The chemical problem at this site was how to cover a mostly helical surface where aromatic and aliphatic side chains lie among lysines and glutamates, burying the greasy groups without stranding the charges. The target was a carboxymuconolactone decarboxylase-like domain-containing protein from a Nitrospirota bacterium, and the binder was a 63-residue minibinder. All structures and binding outcomes here came from computer prediction, and none was measured experimentally.

Target: MSFAEEFKKLVDEKGDEAVEEMMGQLTELYGSPPLVTRVLAEDKLNFLTCILKDKAILHREDGPLNEKVTELLIISAATALRCEHCIEQHIQRAYELGVSKKAVLQTILIASAIAETSSWSTGFRKYRQVTAKFESKSKKSKD

Starting binder: SRRRREEAAEAALNASDDPAARRLRRLLRRARRSGDEVQIFMVLFFASLVYGKDGSTPKLFFR

Co-folded model of the target and the binder:
Amino acid sequence: MSFAEEFKKLVDEKGDEAVEEMMGQLTELYGSPPLVTRVLAEDKLNFLTCILKDKAILHREDGPLNEKVTELLIISAATALRCEHCIEQHIQRAYELGVSKKAVLQTILIASAIAETSSWSTGFRKYRQVTAKFESKSKKSKD
Amino acid sequence: SRRRREEAAEAALNASDDPAARRLRRLLRRARRSGDEVQIFMVLFFASLVYGKDGSTPKLFFR
Repeated sequence: MSFAEEFKKLVDEKGDEAVEEMMGQLTELYGSPPLVTRVLAEDKLNFLTCILKDKAILHREDGPLNEKVTELLIISAATALRCEHCIEQHIQRAYELGVSKKAVLQTILIASAIAETSSWSTGFRKYRQVTAKFESKSKKSKD
Repeated sequence: SRRRREEAAEAALNASDDPAARRLRRLLRRARRSGDEVQIFMVLFFASLVYGKDGSTPKLFFR
């Protein structure tokens, strides 16, 4: 039996206990479990892998990015994607790590600048495409 | 530290004798023989959640 199959049996056998502990720690950390985690917990194996993934990527010990840089990257991505919960949580964590309010603000402004460029790129491409069609049709119909 | 937390998790696992604990110990031995650090981490992480006591579980964050 493969490791993956054995691990799934562990989740089938003790997954409720594991989920209860994870939710308890998140409640202690955040005051209440985030809505997303309450729904994810209905799929015990997926919830466990999500937490492991977050540990591996967003909370990696001894990785190339320090905690301050990591939080600023999360704030920037969350701002561009308009995830209000992630923005709030990670601004608070950035302050707890000693990040200045000016650095947090600049991070938000960077995300906004990139989002604006994305809007321009999309809008201007369609503006040029449709305008060219309209002008071509207008010339033909005059004749 | 991670090492201290992992040692505490293994101690808690070894203090238990239910079927899931025996499966975890078997998996831990197998992962160590293969040198698979990811499997070792996964087994000890799960053990800490189920059998661990205050201070033995890794810090959890969600996004």

Each step mutated the running best, initially the starting binder, and was compared with it.

The first step put glutamate in place of the binder's Tyr51, which only grazed the target's Lys14. The swap gave a far weaker predicted binder. Glu51 held no steady contact, and the binder's Phe46 lost the target's Leu48. So slight an original contact hardly explained this; perhaps the tyrosine supported the binder's own fold.

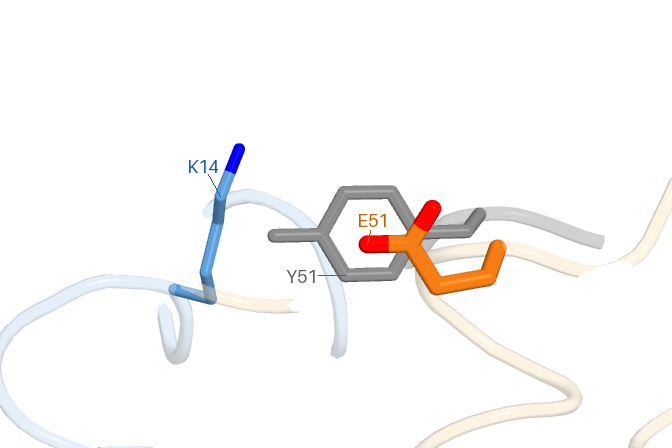
Glutamate in place of Tyr51 near the target's Lys14, with the old side chain gray, the new one orange and target residues blue. Throughout, dashed lines are the polar contacts of just the one model drawn; a bond that most other predictions lack is treated as absent in the text.

Next came alanine in place of Leu27, on the binder's second helix, which rested against the target's Phe3 and Glu6. This appeared highly detrimental to predicted binding. Ala27 merely brushed Glu6, its methyl group probably too short to cover the Phe3 ring.

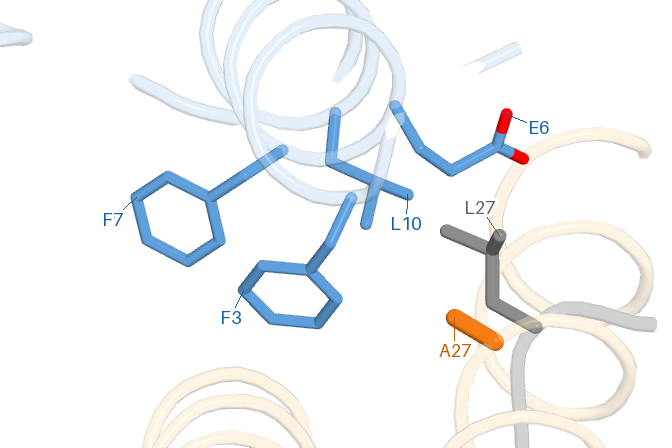
Alanine in place of Leu27, with the target's Phe3, Glu6, Phe7 and Leu10.

Step three put tyrosine in place of the neighboring Arg26, which formed a salt bridge with the target's Glu6. The mutant's predicted binding was preserved. Tyr26 made only glancing contact with Glu6, suggesting that this ion pair was worth little, as is common where water competes for the charges.

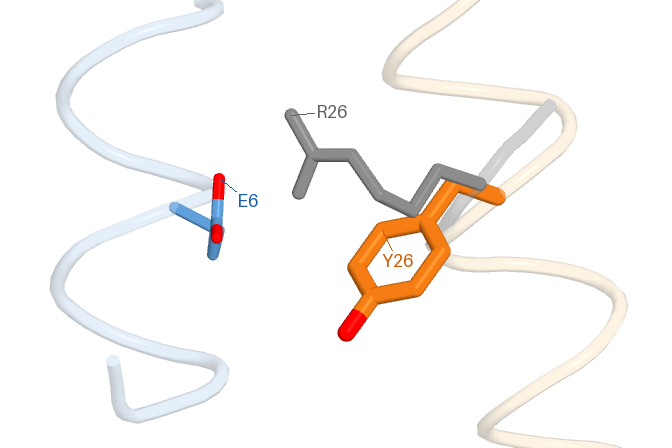
Tyrosine in place of Arg26, with the target's Glu6.

Step four put isoleucine in place of Phe46, on the binder's third helix, whose ring nestled among the target's Phe7, Leu10, Val11, Lys14, Ala18 and Leu48. The binder ended up weaker in the prediction. Ile46 kept only Phe7, so a shorter, branched side chain apparently could not fill the pocket.

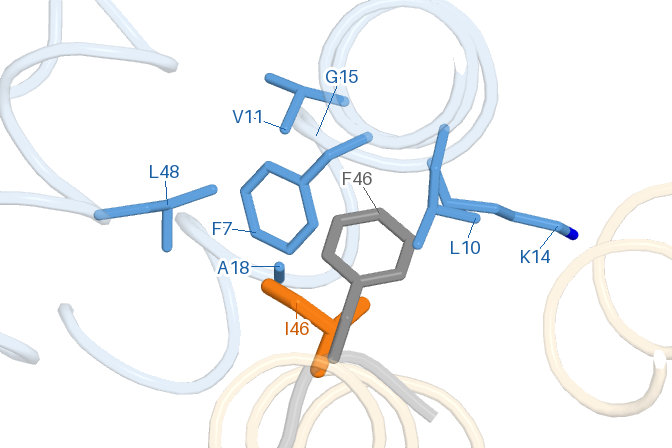
Isoleucine in place of Phe46, with the target's Phe7, Leu10, Val11, Lys14, Ala18 and Leu48.

Step five combined tyrosine in place of Arg26, arginine in place of Leu27 and leucine in place of Tyr51, altering the contacts with the target's Glu6, Phe3 and Lys14. The set appeared severely detrimental to modelled binding, and no reliable pose emerged. Tyr26 had been tolerated alone, so suspicion fell on the other mutations, though neither was isolated.

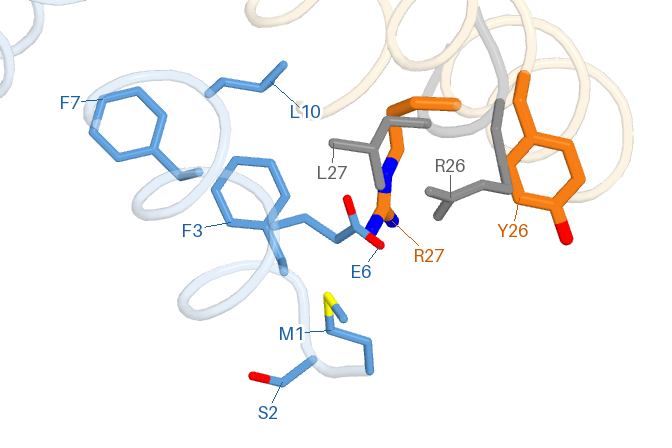
Arginine in place of Leu27 and tyrosine in place of Arg26, with the target's Phe3, Glu6, Phe7 and Leu10.

Step six put leucine in place of Phe41, threonine in place of Leu49 and tyrosine in place of Lys59. On the target, Phe41 had lain against Leu52 and Lys55, Leu49 against Ala18, Glu21 and Met22, and Lys59 faintly against Gln25 and Lys55. Predicted binding diminished. Leu41 lost Lys55 and Thr49 lost Glu21, while Tyr59 settled against Asp54, Lys55 and His59. Thinner packing along the third helix may have outweighed that gain.

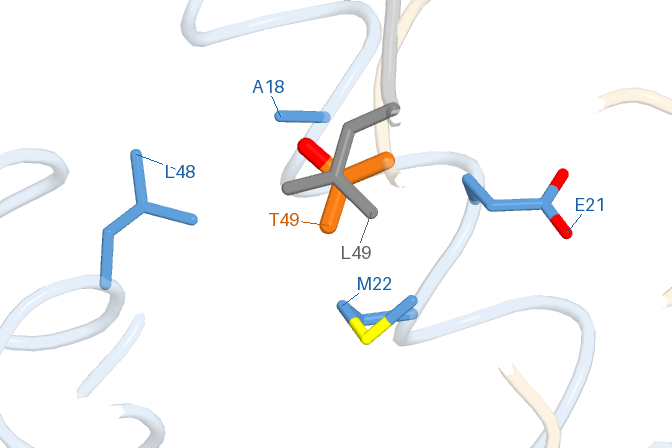
Threonine in place of Leu49, with the target's Ala18, Glu21, Met22 and Leu48.

Step seven put glutamine in place of Phe46, the ring in the pocket around the target's Phe7 and Val11. The swap left a far weaker predicted binder that could not be placed with confidence. Burying an amide among hydrocarbons is costly, and together with the isoleucine result this suggested that the pocket needed both bulk and hydrophobicity.

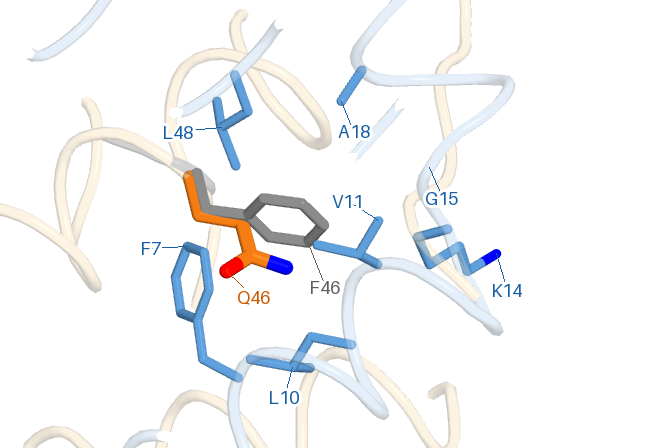
Glutamine in place of Phe46, overlaid on the earlier pose, with the target's Phe7, Leu10, Val11 and Leu48.

Step eight tried glutamate in place of Phe41, which lay against the target's Leu52 and Lys55. It appeared beneficial to predicted binding, and this became the running best. Glu41 only skimmed Lys55, while the binder's Leu27 gained the target's Phe7 and its Arg23 lost the salt bridge to Glu6. An acid may have suited the nearby lysine, or the binder may have seated differently; the contacts did not settle it.

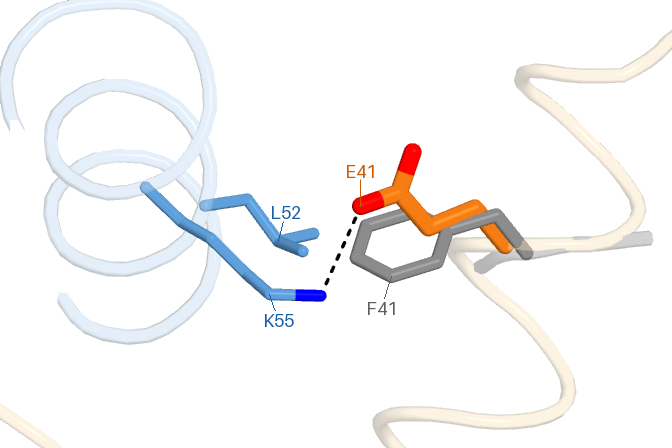
Glutamate in place of Phe41, with the target's Leu52 and Lys55.

With Glu41 carried forward, step nine put glutamine in place of Met42, which touched the target's Phe3, Phe7 and Leu52. Predicted binding was preserved, and the mutation was set aside. Gln42 kept only Phe7, so the methionine's wider reach seemed dispensable.

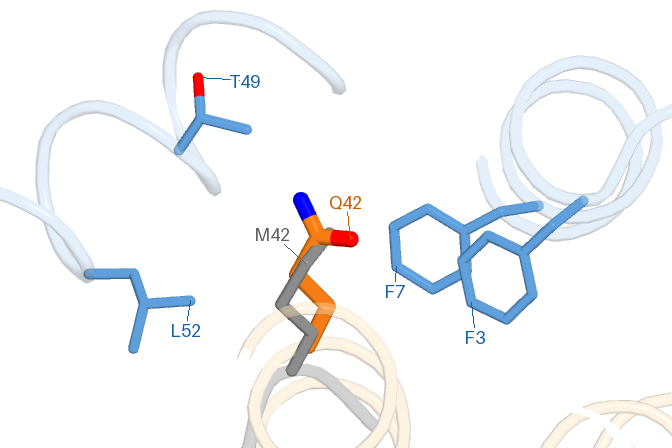
Glutamine in place of Met42, with the target's Phe3, Phe7 and Leu52.

Step ten put phenylalanine in place of Arg5, methionine in place of Phe61 and isoleucine in place of Arg63. Arg5 had paired with the target's Glu61, Phe61 had touched its Leu29, His59 and Arg93, and Arg63 had paired with its Asp54 and hydrogen-bonded to its backbone. The binder was predicted to bind much like the running best. Phe5 and Met61 found no lasting partners, and Ile63 made a backbone hydrogen bond to the target's Tyr30. The original contacts at both ends of the binder probably contributed little.

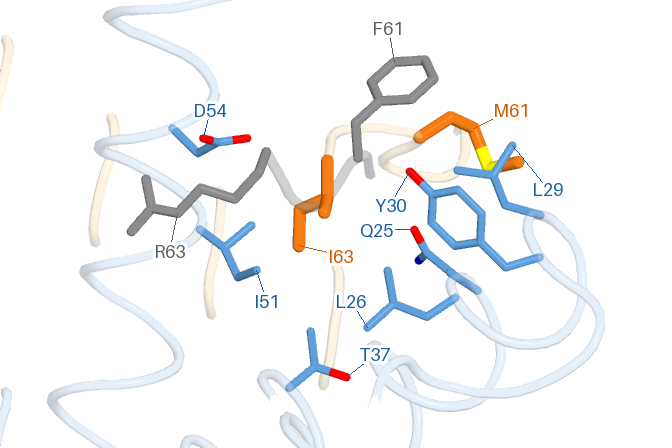
Isoleucine in place of Arg63 and methionine in place of Phe61, with the target's Leu29, Tyr30 and Asp54.

Step eleven put phenylalanine in place of Leu24, asparagine in place of Arg30 and glutamate in place of Phe62. On the target, Leu24 had touched Leu10, Arg30 had bonded to Glu6 and the Met1 backbone, and Phe62 had sat among Leu26, Val36, Thr37 and Leu40. The combination appeared inconsequential for predicted binding. Phe24 added Lys14, while Asn30 and Glu62 made only faint contacts. The binder's Phe61 shifted onto the target's Met22, Gln25 and Leu26, possibly standing in for the lost ring.

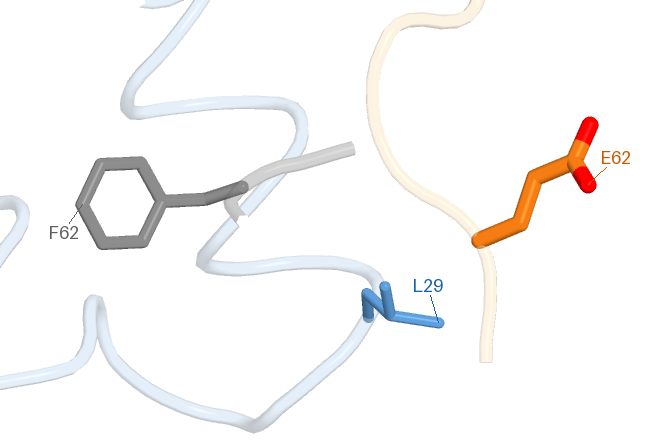
Glutamate in place of Phe62 near the target's Leu29, with the old binder overlaid on the new pose.

Step twelve put alanine in place of Glu41, phenylalanine in place of Val43 and tryptophan in place of Phe62, which had touched the target's Lys55 (lightly), Phe3 and Leu26 patch, respectively. Predicted binding diminished sharply. Ala41 had no steady partner, Phe43 added the target's Leu10, and Trp62 stayed near Leu26. The binder's Leu27 lost both Phe3 and Phe7, perhaps crowded out by Phe43, although no single mutation could be blamed.

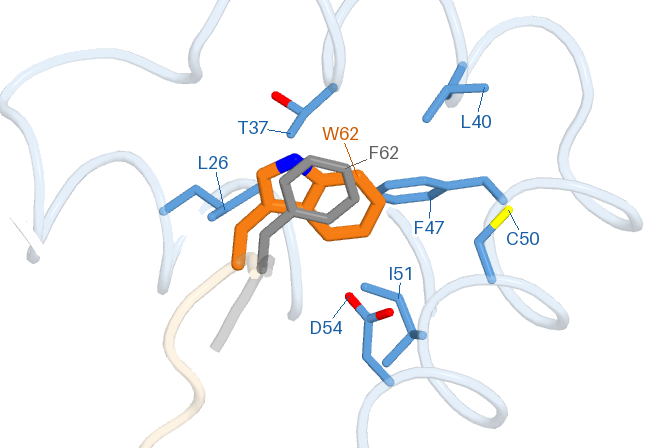
Tryptophan in place of Phe62, with the target's Leu26, Thr37, Leu40 and Ile51.

Step thirteen put tryptophan in place of Phe61, which lay against the target's Leu29, His59 and Arg93. The swap left predicted binding about level with the running best. Trp61 kept only His59, again suggesting that little depended on this position in that pose.

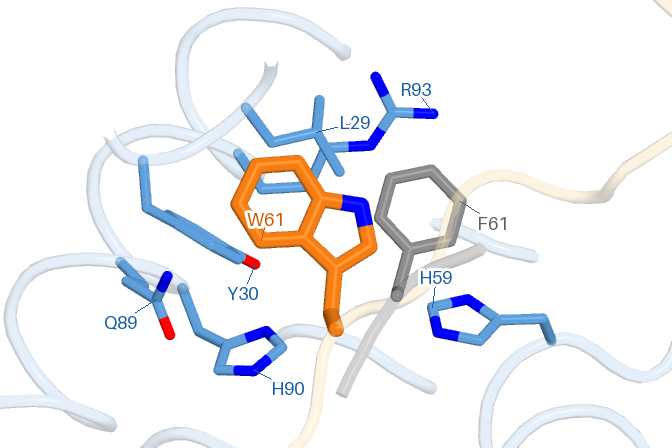
Tryptophan in place of Phe61, with the target's Leu29, His59 and Arg93.

Step fourteen combined glutamine in place of Met42 and tryptophan in place of Phe61 with alanine in place of Pro58, which had a backbone hydrogen bond with the target's Gln25. The set appeared beneficial to predicted binding and became the running best. Gln42 touched the target's Phe7, Ala58 its Glu21 and Trp61 its Leu52, while the binder's Leu24 and Val43 gained Phe7. Removing proline may have let the fourth helix resettle. Gln42 and Trp61 had each been neutral alone, but Ala58 was never tried separately, so the credit belonged to the combination.

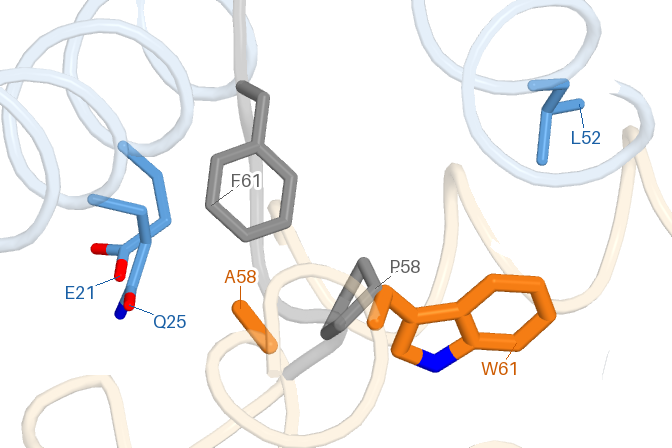
Tryptophan in place of Phe61 and alanine in place of Pro58, with the target's Glu21, Gln25 and Leu52 and the old binder overlaid on the new pose.

Keeping those mutations, step fifteen put proline in place of Asp18, alanine in place of Val43 and tyrosine in place of Phe45. On the target, Asp18 had paired with Lys14, Val43 had touched Phe3 and Phe7, and Phe45 had sat among Met22, Leu48, Ile51 and Leu52. Predicted binding diminished greatly. Pro18 lost the salt bridge, Ala43 only grazed Phe3, and Tyr45 lost Leu48. Any of these losses could have contributed.

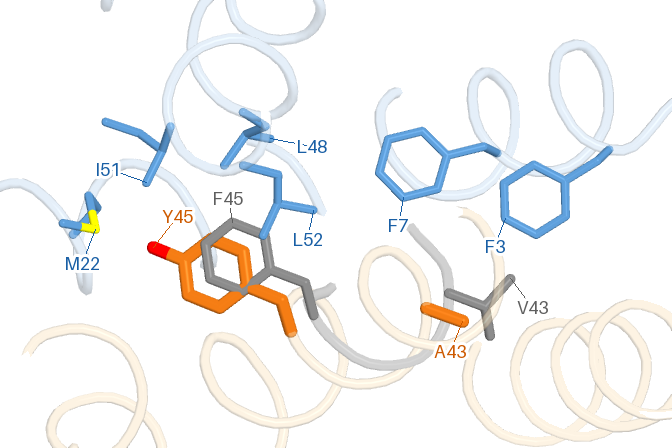
Tyrosine in place of Phe45 and alanine in place of Val43, with the target's Phe3, Phe7, Met22, Leu48, Ile51 and Leu52.

Step sixteen put tyrosine in place of Asp18, phenylalanine in place of Leu24 and glutamine in place of Phe62. Asp18 had paired with the target's Lys14, Leu24 had touched its Phe7 and Leu10, and Phe62 now lay on its Met22, Gln25, Leu26 and Ile51. The binder ended up far weaker in the prediction, with no trustworthy pose. Phe24 and a polar residue 62 had been tolerated together earlier, so losing Asp18 was a plausible cause, though the repacked interface may also have become less forgiving.

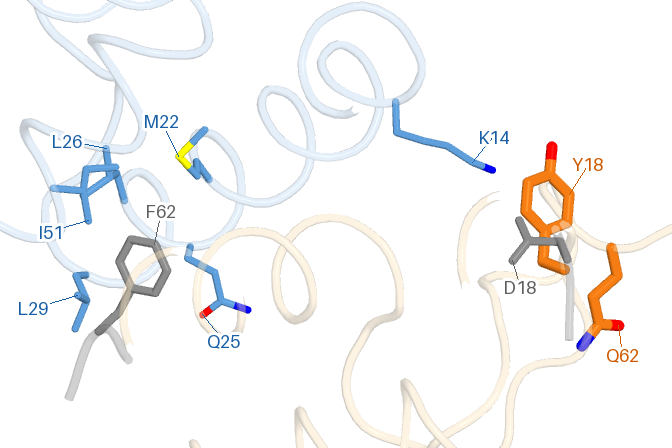
Glutamine in place of Phe62 and tyrosine in place of Asp18, overlaid on the earlier pose, with the target's Lys14, Met22, Leu26 and Ile51.

The best design overall came from step fourteen and carried Glu41, Gln42, Ala58 and Trp61. It was predicted to bind far better than the starting binder, with a confidently modelled interface.

Final binder: SRRRREEAAEAALNASDDPAARRLRRLLRRARRSGDEVQIEQVLFFASLVYGKDGSTAKLWFR

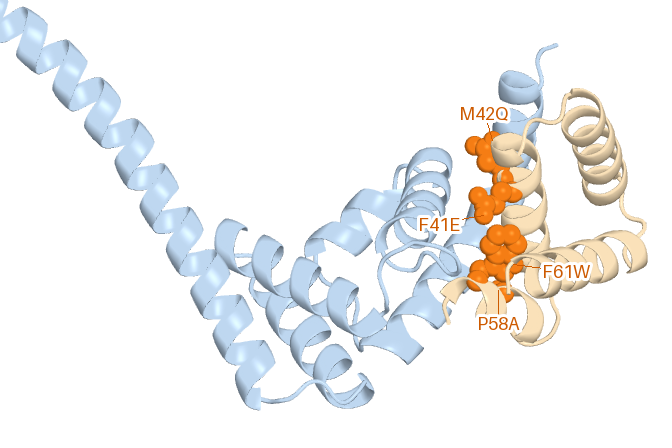
The final complex, with the target pale blue, the binder pale orange and the side chains that differ from the start as orange spheres.

For this target, the predictions favored a hydrophobic core built on the binder's Phe46, filling the pocket by the target's Phe7, Leu10, Val11 and Leu48, and on its Leu27, covering Phe3 and Phe7. They also favored keeping Tyr51, for unclear reasons, and glutamate at 41. Evidence from combined mutations pointed more tentatively to a medium-sized aliphatic residue at 43, phenylalanine at 45, leucine at 49, an acid at 18 facing the target's Lys14, and Ala58 alongside Gln42 and Trp61. The binder's salt bridges from positions 5, 26 and 63 looked negotiable. The changes to avoid were shrinking the side chains at 27 or 46, putting polar groups there, and adding bulk that displaced the neighboring hydrophobic contacts.